Side-chain edits to a minibinder for an actinomycete acyl carrier protein

The starting design was an 89-residue helical minibinder that sat against an acyl carrier protein from Actinomycetes, mainly through its first and third helices and the loop after the first. All structures and binding outcomes described here were computed by a predictive model rather than measured.

Target sequence: MGLGVPSRDEVAQQFERLLSGAVGRDVVDRWAGRFFVEDVDVADPVVWRALGRLYGIDLLDGPGGEYLHGLDQVAEWLSELRAGDGRL

Starting design: PLSEKERIEKAAAIPVAMLDFHPEVAKNAELIAELAASRAKKALGKDVKVLRKFADEFIKELRKKYPGLSEEKIEEAEEFLNEKIDALQ

On the binder's first helix, Phe21 lay among the target's Phe36, Trp48, Arg49 and Gly52. Binder Ile14 and Met18 rested on target Tyr55, and binder Lys10 hydrogen-bonded to the backbone of target Val37. In the following loop, His22 hydrogen-bonded to the target's His69 and to the backbone of its Gly52 and Tyr55. From the third helix, Arg39 formed salt bridges with target Asp29 and Asp58 and leaned on Tyr55, while binder Lys42 also paired with Asp29. All edits were made to the binder.

Design 1 changed glutamate 24 to leucine in the second helix and leucine 35 to tyrosine in the third. Glu24 had grazed target Leu68 and His69, and Leu35 had just reached target Leu59. Assessed against the target, the variant showed a large loss in predicted affinity relative to the start, which remained the current lead. Leu24 settled on target Leu68 and Tyr35 on Leu59, while binder Met18 gained contact with target Phe36 and binder Lys42 with target Asp58. These added contacts did not explain the loss.

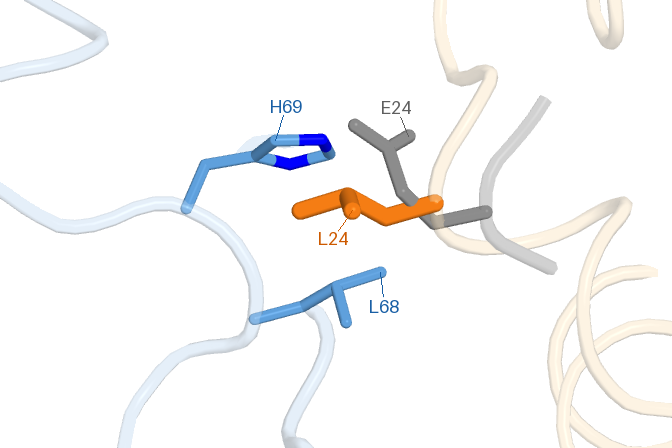
Glutamate 24 to leucine beside target Leu68 and His69, with the old side chain gray, the new one orange and target residues blue. In every panel, a dashed line is a polar contact in that particular model; the discussion ignores those that don't recur across predictions.

Design 2 changed alanine 17 to glutamine in the first helix and leucine 69 to isoleucine in a loop. Neither old residue had kept contact with the target. The sequence containing both edits was predicted to bind more tightly, and it became the current lead. Gln17 lay against target Phe36, while Ile69 stayed off the interface. The longer side chain at 17 probably helped by covering part of the aromatic ring, although neither edit was tested alone.

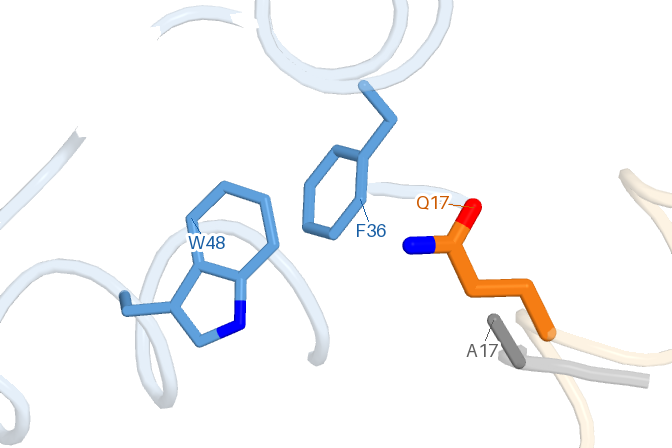
Alanine 17 to glutamine, with target Phe36 and Trp48.

Design 3 changed phenylalanine 21 to leucine and, in the second helix, valine 25 to leucine. Phe21 had nestled among target Phe36, Trp48, Arg49 and Gly52, and Val25 had brushed target Leu68. The predicted effect was much weaker binding than the current lead's, and the edits were dropped. The binder could not be placed reliably, so its new contacts were unknown. Leucine is hydrophobic but lacks a broad, flat ring, and at 21 it may have left this aromatic patch poorly filled.

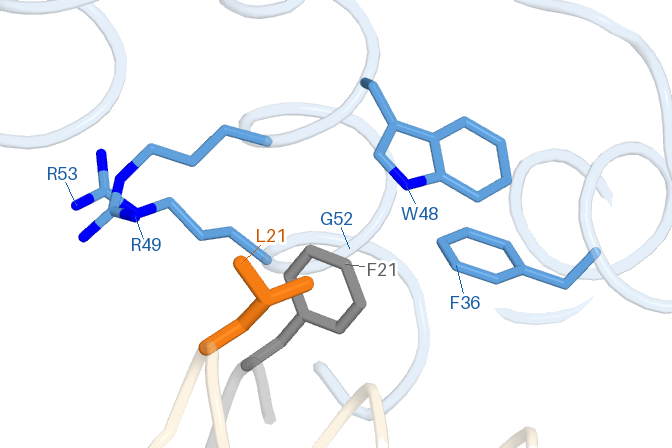
Phenylalanine 21 to leucine, with target Phe36, Trp48, Arg49, Gly52 and Arg53.

Design 4 changed valine 25 to proline and, in the third helix, glutamate 30 to leucine. Val25 had lightly touched target Leu68, and Glu30 had rested on target Pro63. Set against the current lead, the variant showed a large loss in computed affinity and was discarded. No dependable arrangement of the complex emerged. Proline may have distorted the second helix, or position 30 may have needed its glutamate.

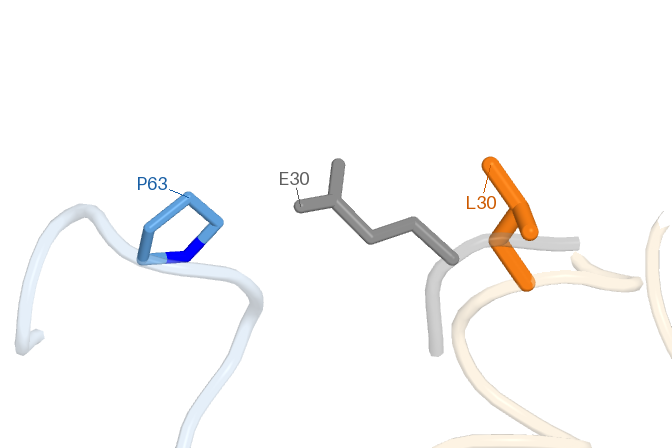
Glutamate 30 to leucine, with target Pro63.

Design 5 changed glutamine 17 to phenylalanine and histidine 22 to tryptophan. Gln17 had touched target Phe36. His22 had hydrogen-bonded to target Gly52, Tyr55 and His69 while fitting against Arg53, Gly56 and Leu59. This sequence was predicted to bind far more loosely, so the current lead stood. Its position on the target was uncertain. Tryptophan was probably too bulky for the histidine's niche and unable to reproduce its hydrogen bonds, though Phe17 could also have contributed.

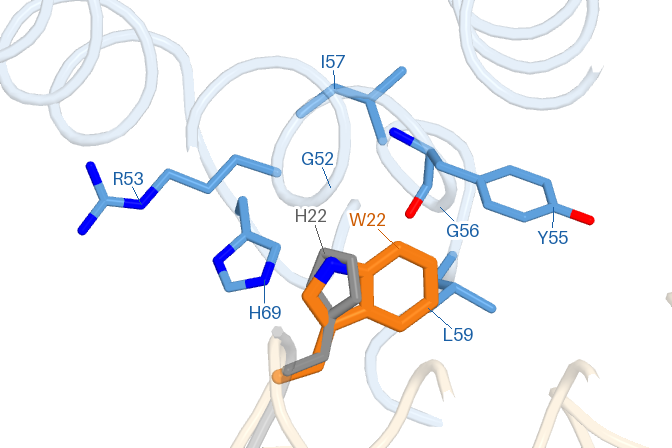
Histidine 22 to tryptophan, overlaid on the earlier design's pose, with target residues including Gly52, Tyr55 and His69.

Design 6 changed glutamine 17 to tyrosine and glutamate 30 to arginine. The old residues had lain against target Phe36 and Pro63, respectively. Binding was expected to be weaker than with the current lead, and neither edit was kept. Tyr17 touched target Phe36 and Trp48 and hydrogen-bonded to the latter, while Arg30 only skimmed target Pro63. The looser contact with that loop may have outweighed anything the tyrosine added, or a ring at 17 may itself have fitted poorly.

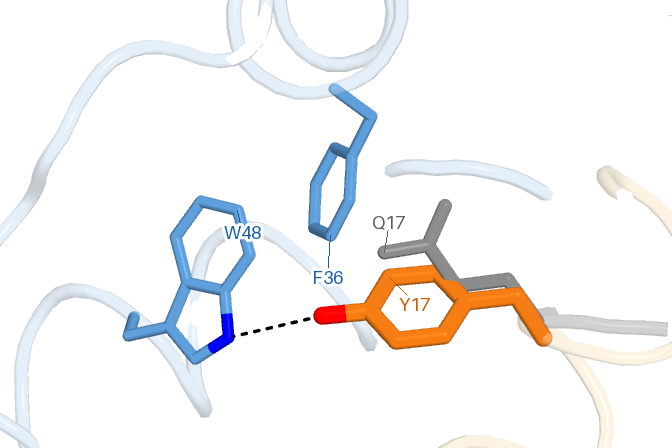
Glutamine 17 to tyrosine, with target Phe36 and Trp48.

Design 7 changed leucine 31 to tyrosine and leucine 35 to valine, both in the third helix. Leu31 had leaned on target Asp61, and Leu35 on target Leu59. The variant showed a large drop in modelled affinity and did not replace the current lead. Tyr31 reached target Asp61 and Gly62, and Val35 still met Leu59, so the contacts offered no clear cause. A bulky ring may have crowded the target's loop, and valine, which branches close to the backbone, generally suits a helix less well than leucine.

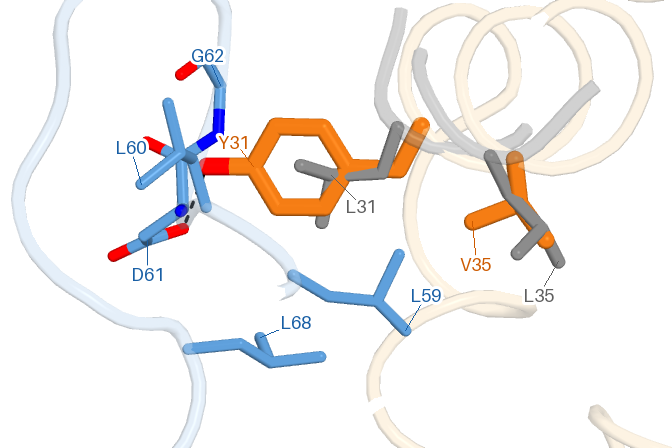
Leucine 31 to tyrosine and leucine 35 to valine, with target Leu59, Leu60, Asp61, Gly62 and Leu68.

Design 8 changed phenylalanine 21 to glutamate and glutamate 30 to aspartate. Phe21 had covered the patch around target Phe36 and Trp48, and Glu30 had met target Pro63. The resulting sequence was predicted to bind much more loosely than the current lead and was set aside. Glu21 formed salt bridges with target Arg49 and Arg53 but lost Phe36, Trp48 and Gly52. Asp30 made no lasting contact, and binder Glu24 gained a hydrogen bond to target His69. The new charge pairs apparently could not make up for the lost nonpolar packing.

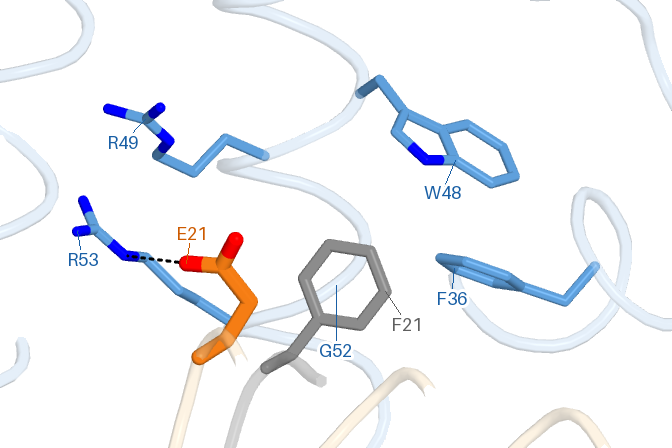
Phenylalanine 21 to glutamate, with target Phe36, Trp48, Arg49, Gly52 and Arg53.

Design 9 changed glutamate 30 to aspartate and leucine 31 to phenylalanine. These neighbors had rested on the target's loop at Pro63 and Asp61, respectively. The computed effect was far weaker binding, which left the current lead in place. The modelled complex was too uncertain to read contacts from. Shortening one side chain while enlarging the next may have spoiled the fit along that loop.

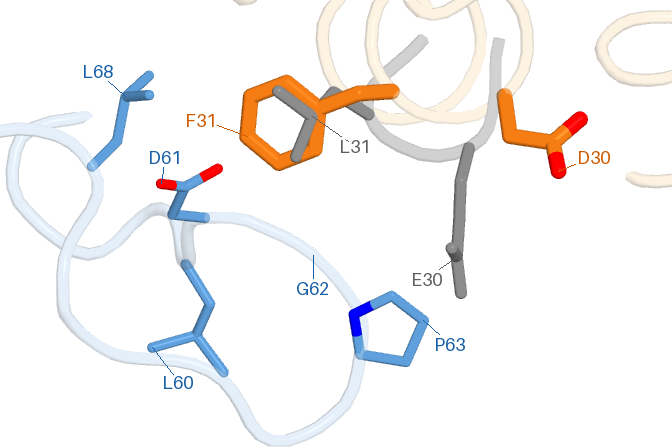
Leucine 31 to phenylalanine and glutamate 30 to aspartate, with target Leu60, Asp61, Gly62, Pro63 and Leu68.

Design 10 changed histidine 22 to glutamate and leucine 31 to valine. His22 had hydrogen-bonded to the target's backbone and His69, and Leu31 had touched target Asp61. Compared with the current lead, the variant showed a large loss in predicted affinity and was not carried forward. It found no well-defined place on the target. Charged glutamate cannot donate hydrogen bonds as histidine can, which may have undone that network, although the shorter Val31 could have shared the blame.

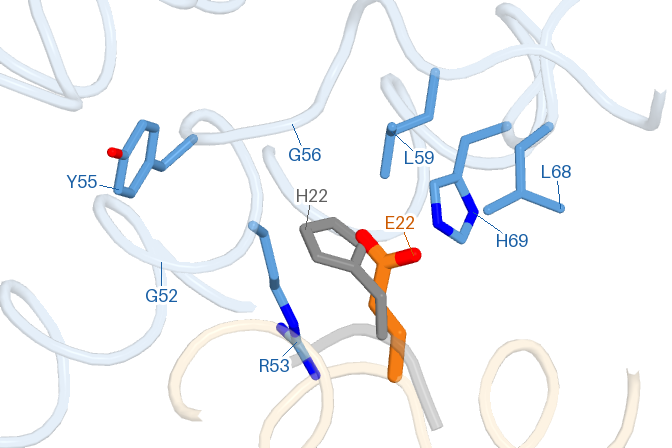
Histidine 22 to glutamate, overlaid on the earlier design's pose, with target residues including Gly52, Tyr55 and His69.

Design 11 changed phenylalanine 21 to leucine and arginine 39 to tyrosine. Phe21 had sat on the target's aromatic patch, and Arg39 had bridged target Asp29 and Asp58. The sequence with these edits was modelled as binding far more loosely, and the current lead was retained. The prediction gave no trustworthy geometry. A neutral tyrosine cannot form salt bridges, so the pair of edits probably weakened a charged anchor and a hydrophobic one together.

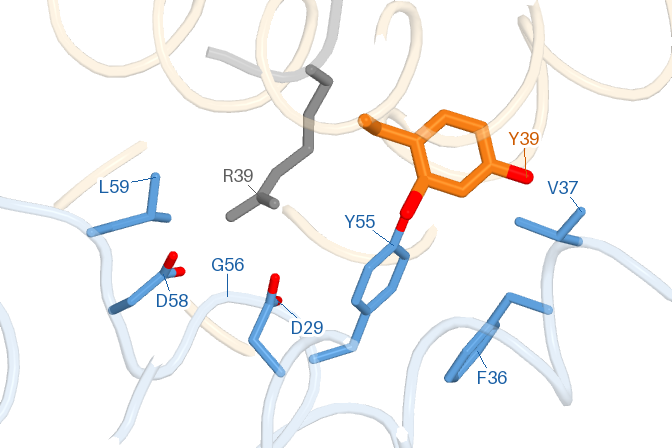
Arginine 39 to tyrosine, with target residues including Asp29, Tyr55 and Asp58.

Design 12 changed leucine 31 to isoleucine and lysine 42 to arginine. In the current lead, Leu31 touched target Asp61, and Lys42 paired with target Asp29 and Asp58. Binding was predicted to become much weaker, and both edits were dropped. How the variant docked remained unresolved, so contacts could not explain the result. Because the edits preserved hydrophobicity and charge, side-chain shape may have mattered at one or both positions.

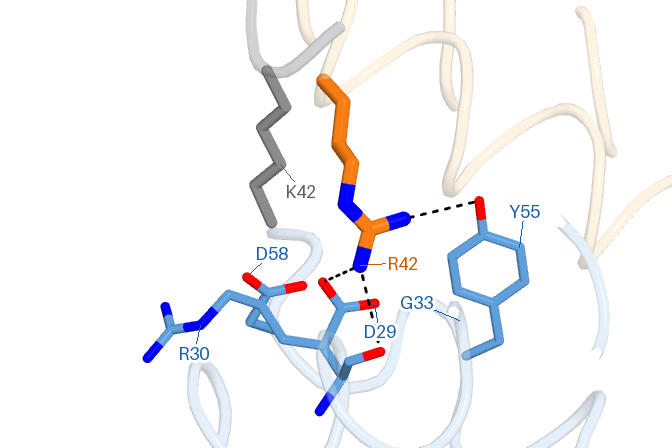
Lysine 42 to arginine, with target residues including Asp29 and Asp58.

Design 13 changed proline 15 to alanine in the first helix and isoleucine 32 to leucine in the third. Neither old residue had been in sustained contact with the target. The variant showed a large gain in predicted affinity and became the current lead, carrying both edits forward. Ala15 and Leu32 also stayed off the interface, but binder Lys10 and Ile14 now pressed against target Val37, and binder Glu24 hydrogen-bonded to target His69. Alanine and leucine favor helices more than the residues they replaced, so more regular helices may have presented the interface better. The share due to each edit was unknown.

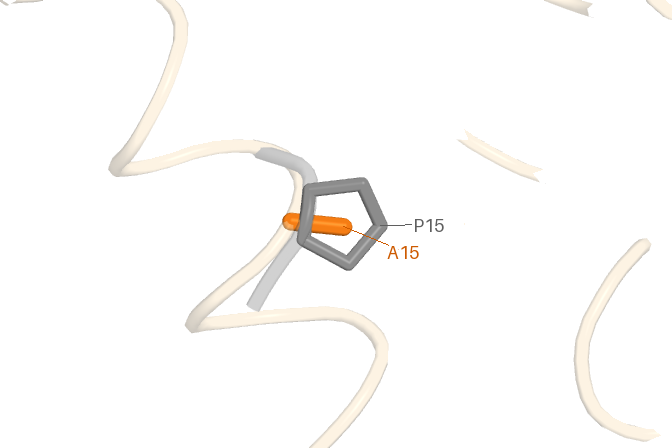
Proline 15 to alanine, with no target residue near enough to be drawn.

Design 14 changed alanine 13 to lysine in the first helix and glutamate 34 to isoleucine in the third. Ala13 had made no persistent contact, and Glu34 had grazed target Leu60. This sequence was predicted to bind about as tightly as the current lead and was not adopted. Lys13 did not engage the target, Ile34 met target Gly62, and binder His22 lost its contact with target Leu59. These small shifts may have cancelled out or simply mattered little.

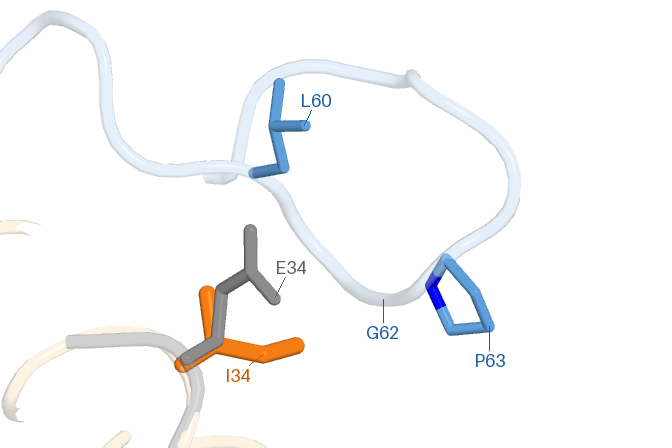
Glutamate 34 to isoleucine, with target Leu60, Gly62 and Pro63.

Design 15 changed glutamate 30 to aspartate and leucine 35 to isoleucine. Glu30 had lain on target Pro63, and Leu35 on target Leu59. The expected effect was weaker binding, so the current lead stood. Asp30 lost hold of Pro63, while Ile35 still touched Leu59. Binder Met18 shifted from target Tyr55 to Leu59, and binder Glu24 lost its hydrogen bond to target His69. Aspartate was probably too short to reach the proline, and isoleucine's different branching may have disturbed nearby packing.

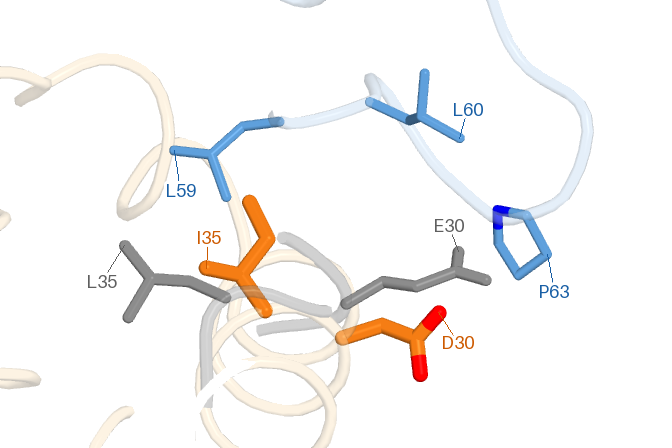
Leucine 35 to isoleucine and glutamate 30 to aspartate, with target Leu59, Leu60 and Pro63.

Design 16 changed serine 3 to threonine and asparagine 28 to serine, both loop positions without regular target contact. The variant showed essentially no change in predicted affinity from the current lead, and the edits were not kept. The new residues likewise stayed clear of the target, which probably explained why these mild polar swaps made so little difference.

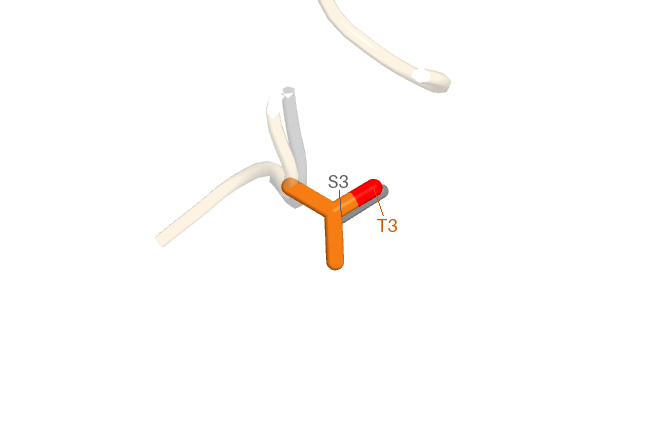
Serine 3 to threonine, with no target residue near enough to be drawn.

The best design overall was design 13, which combined alanine 17 to glutamine, leucine 69 to isoleucine, proline 15 to alanine and isoleucine 32 to leucine. It was predicted to bind far more strongly than the start, and its interface was modelled with confidence.

Final design: PLSEKERIEKAAAIAVQMLDFHPEVAKNAELLAELAASRAKKALGKDVKVLRKFADEFIKELRKKYPGISEEKIEEAEEFLNEKIDALQ

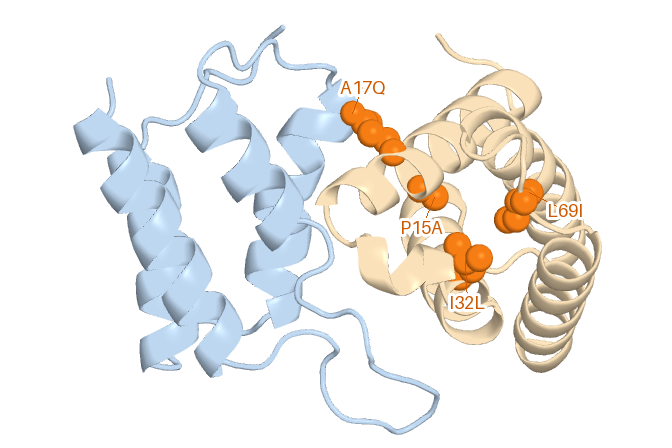
The whole final complex, with the target pale blue, the binder pale orange and the side chains that differ from the start as orange spheres.

The predictions favored a binder centered on an aromatic Phe21 against target Phe36 and Trp48, next to a compact, hydrogen-bonding His22 at target Gly52, Tyr55 and His69. Along the first helix, hydrophobic Ile14 and Met18 covered target Tyr55, and Gln17 touched target Phe36. Positive side chains answered the target's acidic surface, with binder Lys10 pairing with Asp39, binder Arg39 with Asp29 and Asp58, and binder Lys42 with Asp26, Asp29 and Asp58. Along the target's loop, the favored binder residues were glutamates at 24 and 30, reaching target His69 and Pro63, and leucines at 31 and 35, against target Asp61 and Leu59.

Because edits came in pairs, the case for any single position remained an inference. Even so, the predictions argued against replacing Phe21, His22, Arg39 or Lys42, shortening Glu30, or swapping Leu31 and Leu35 for aromatic or beta-branched residues, even where a swap added contacts. They favored keeping those side chains and supporting them with good helix formers, such as Ala15 and Leu32, behind the interface.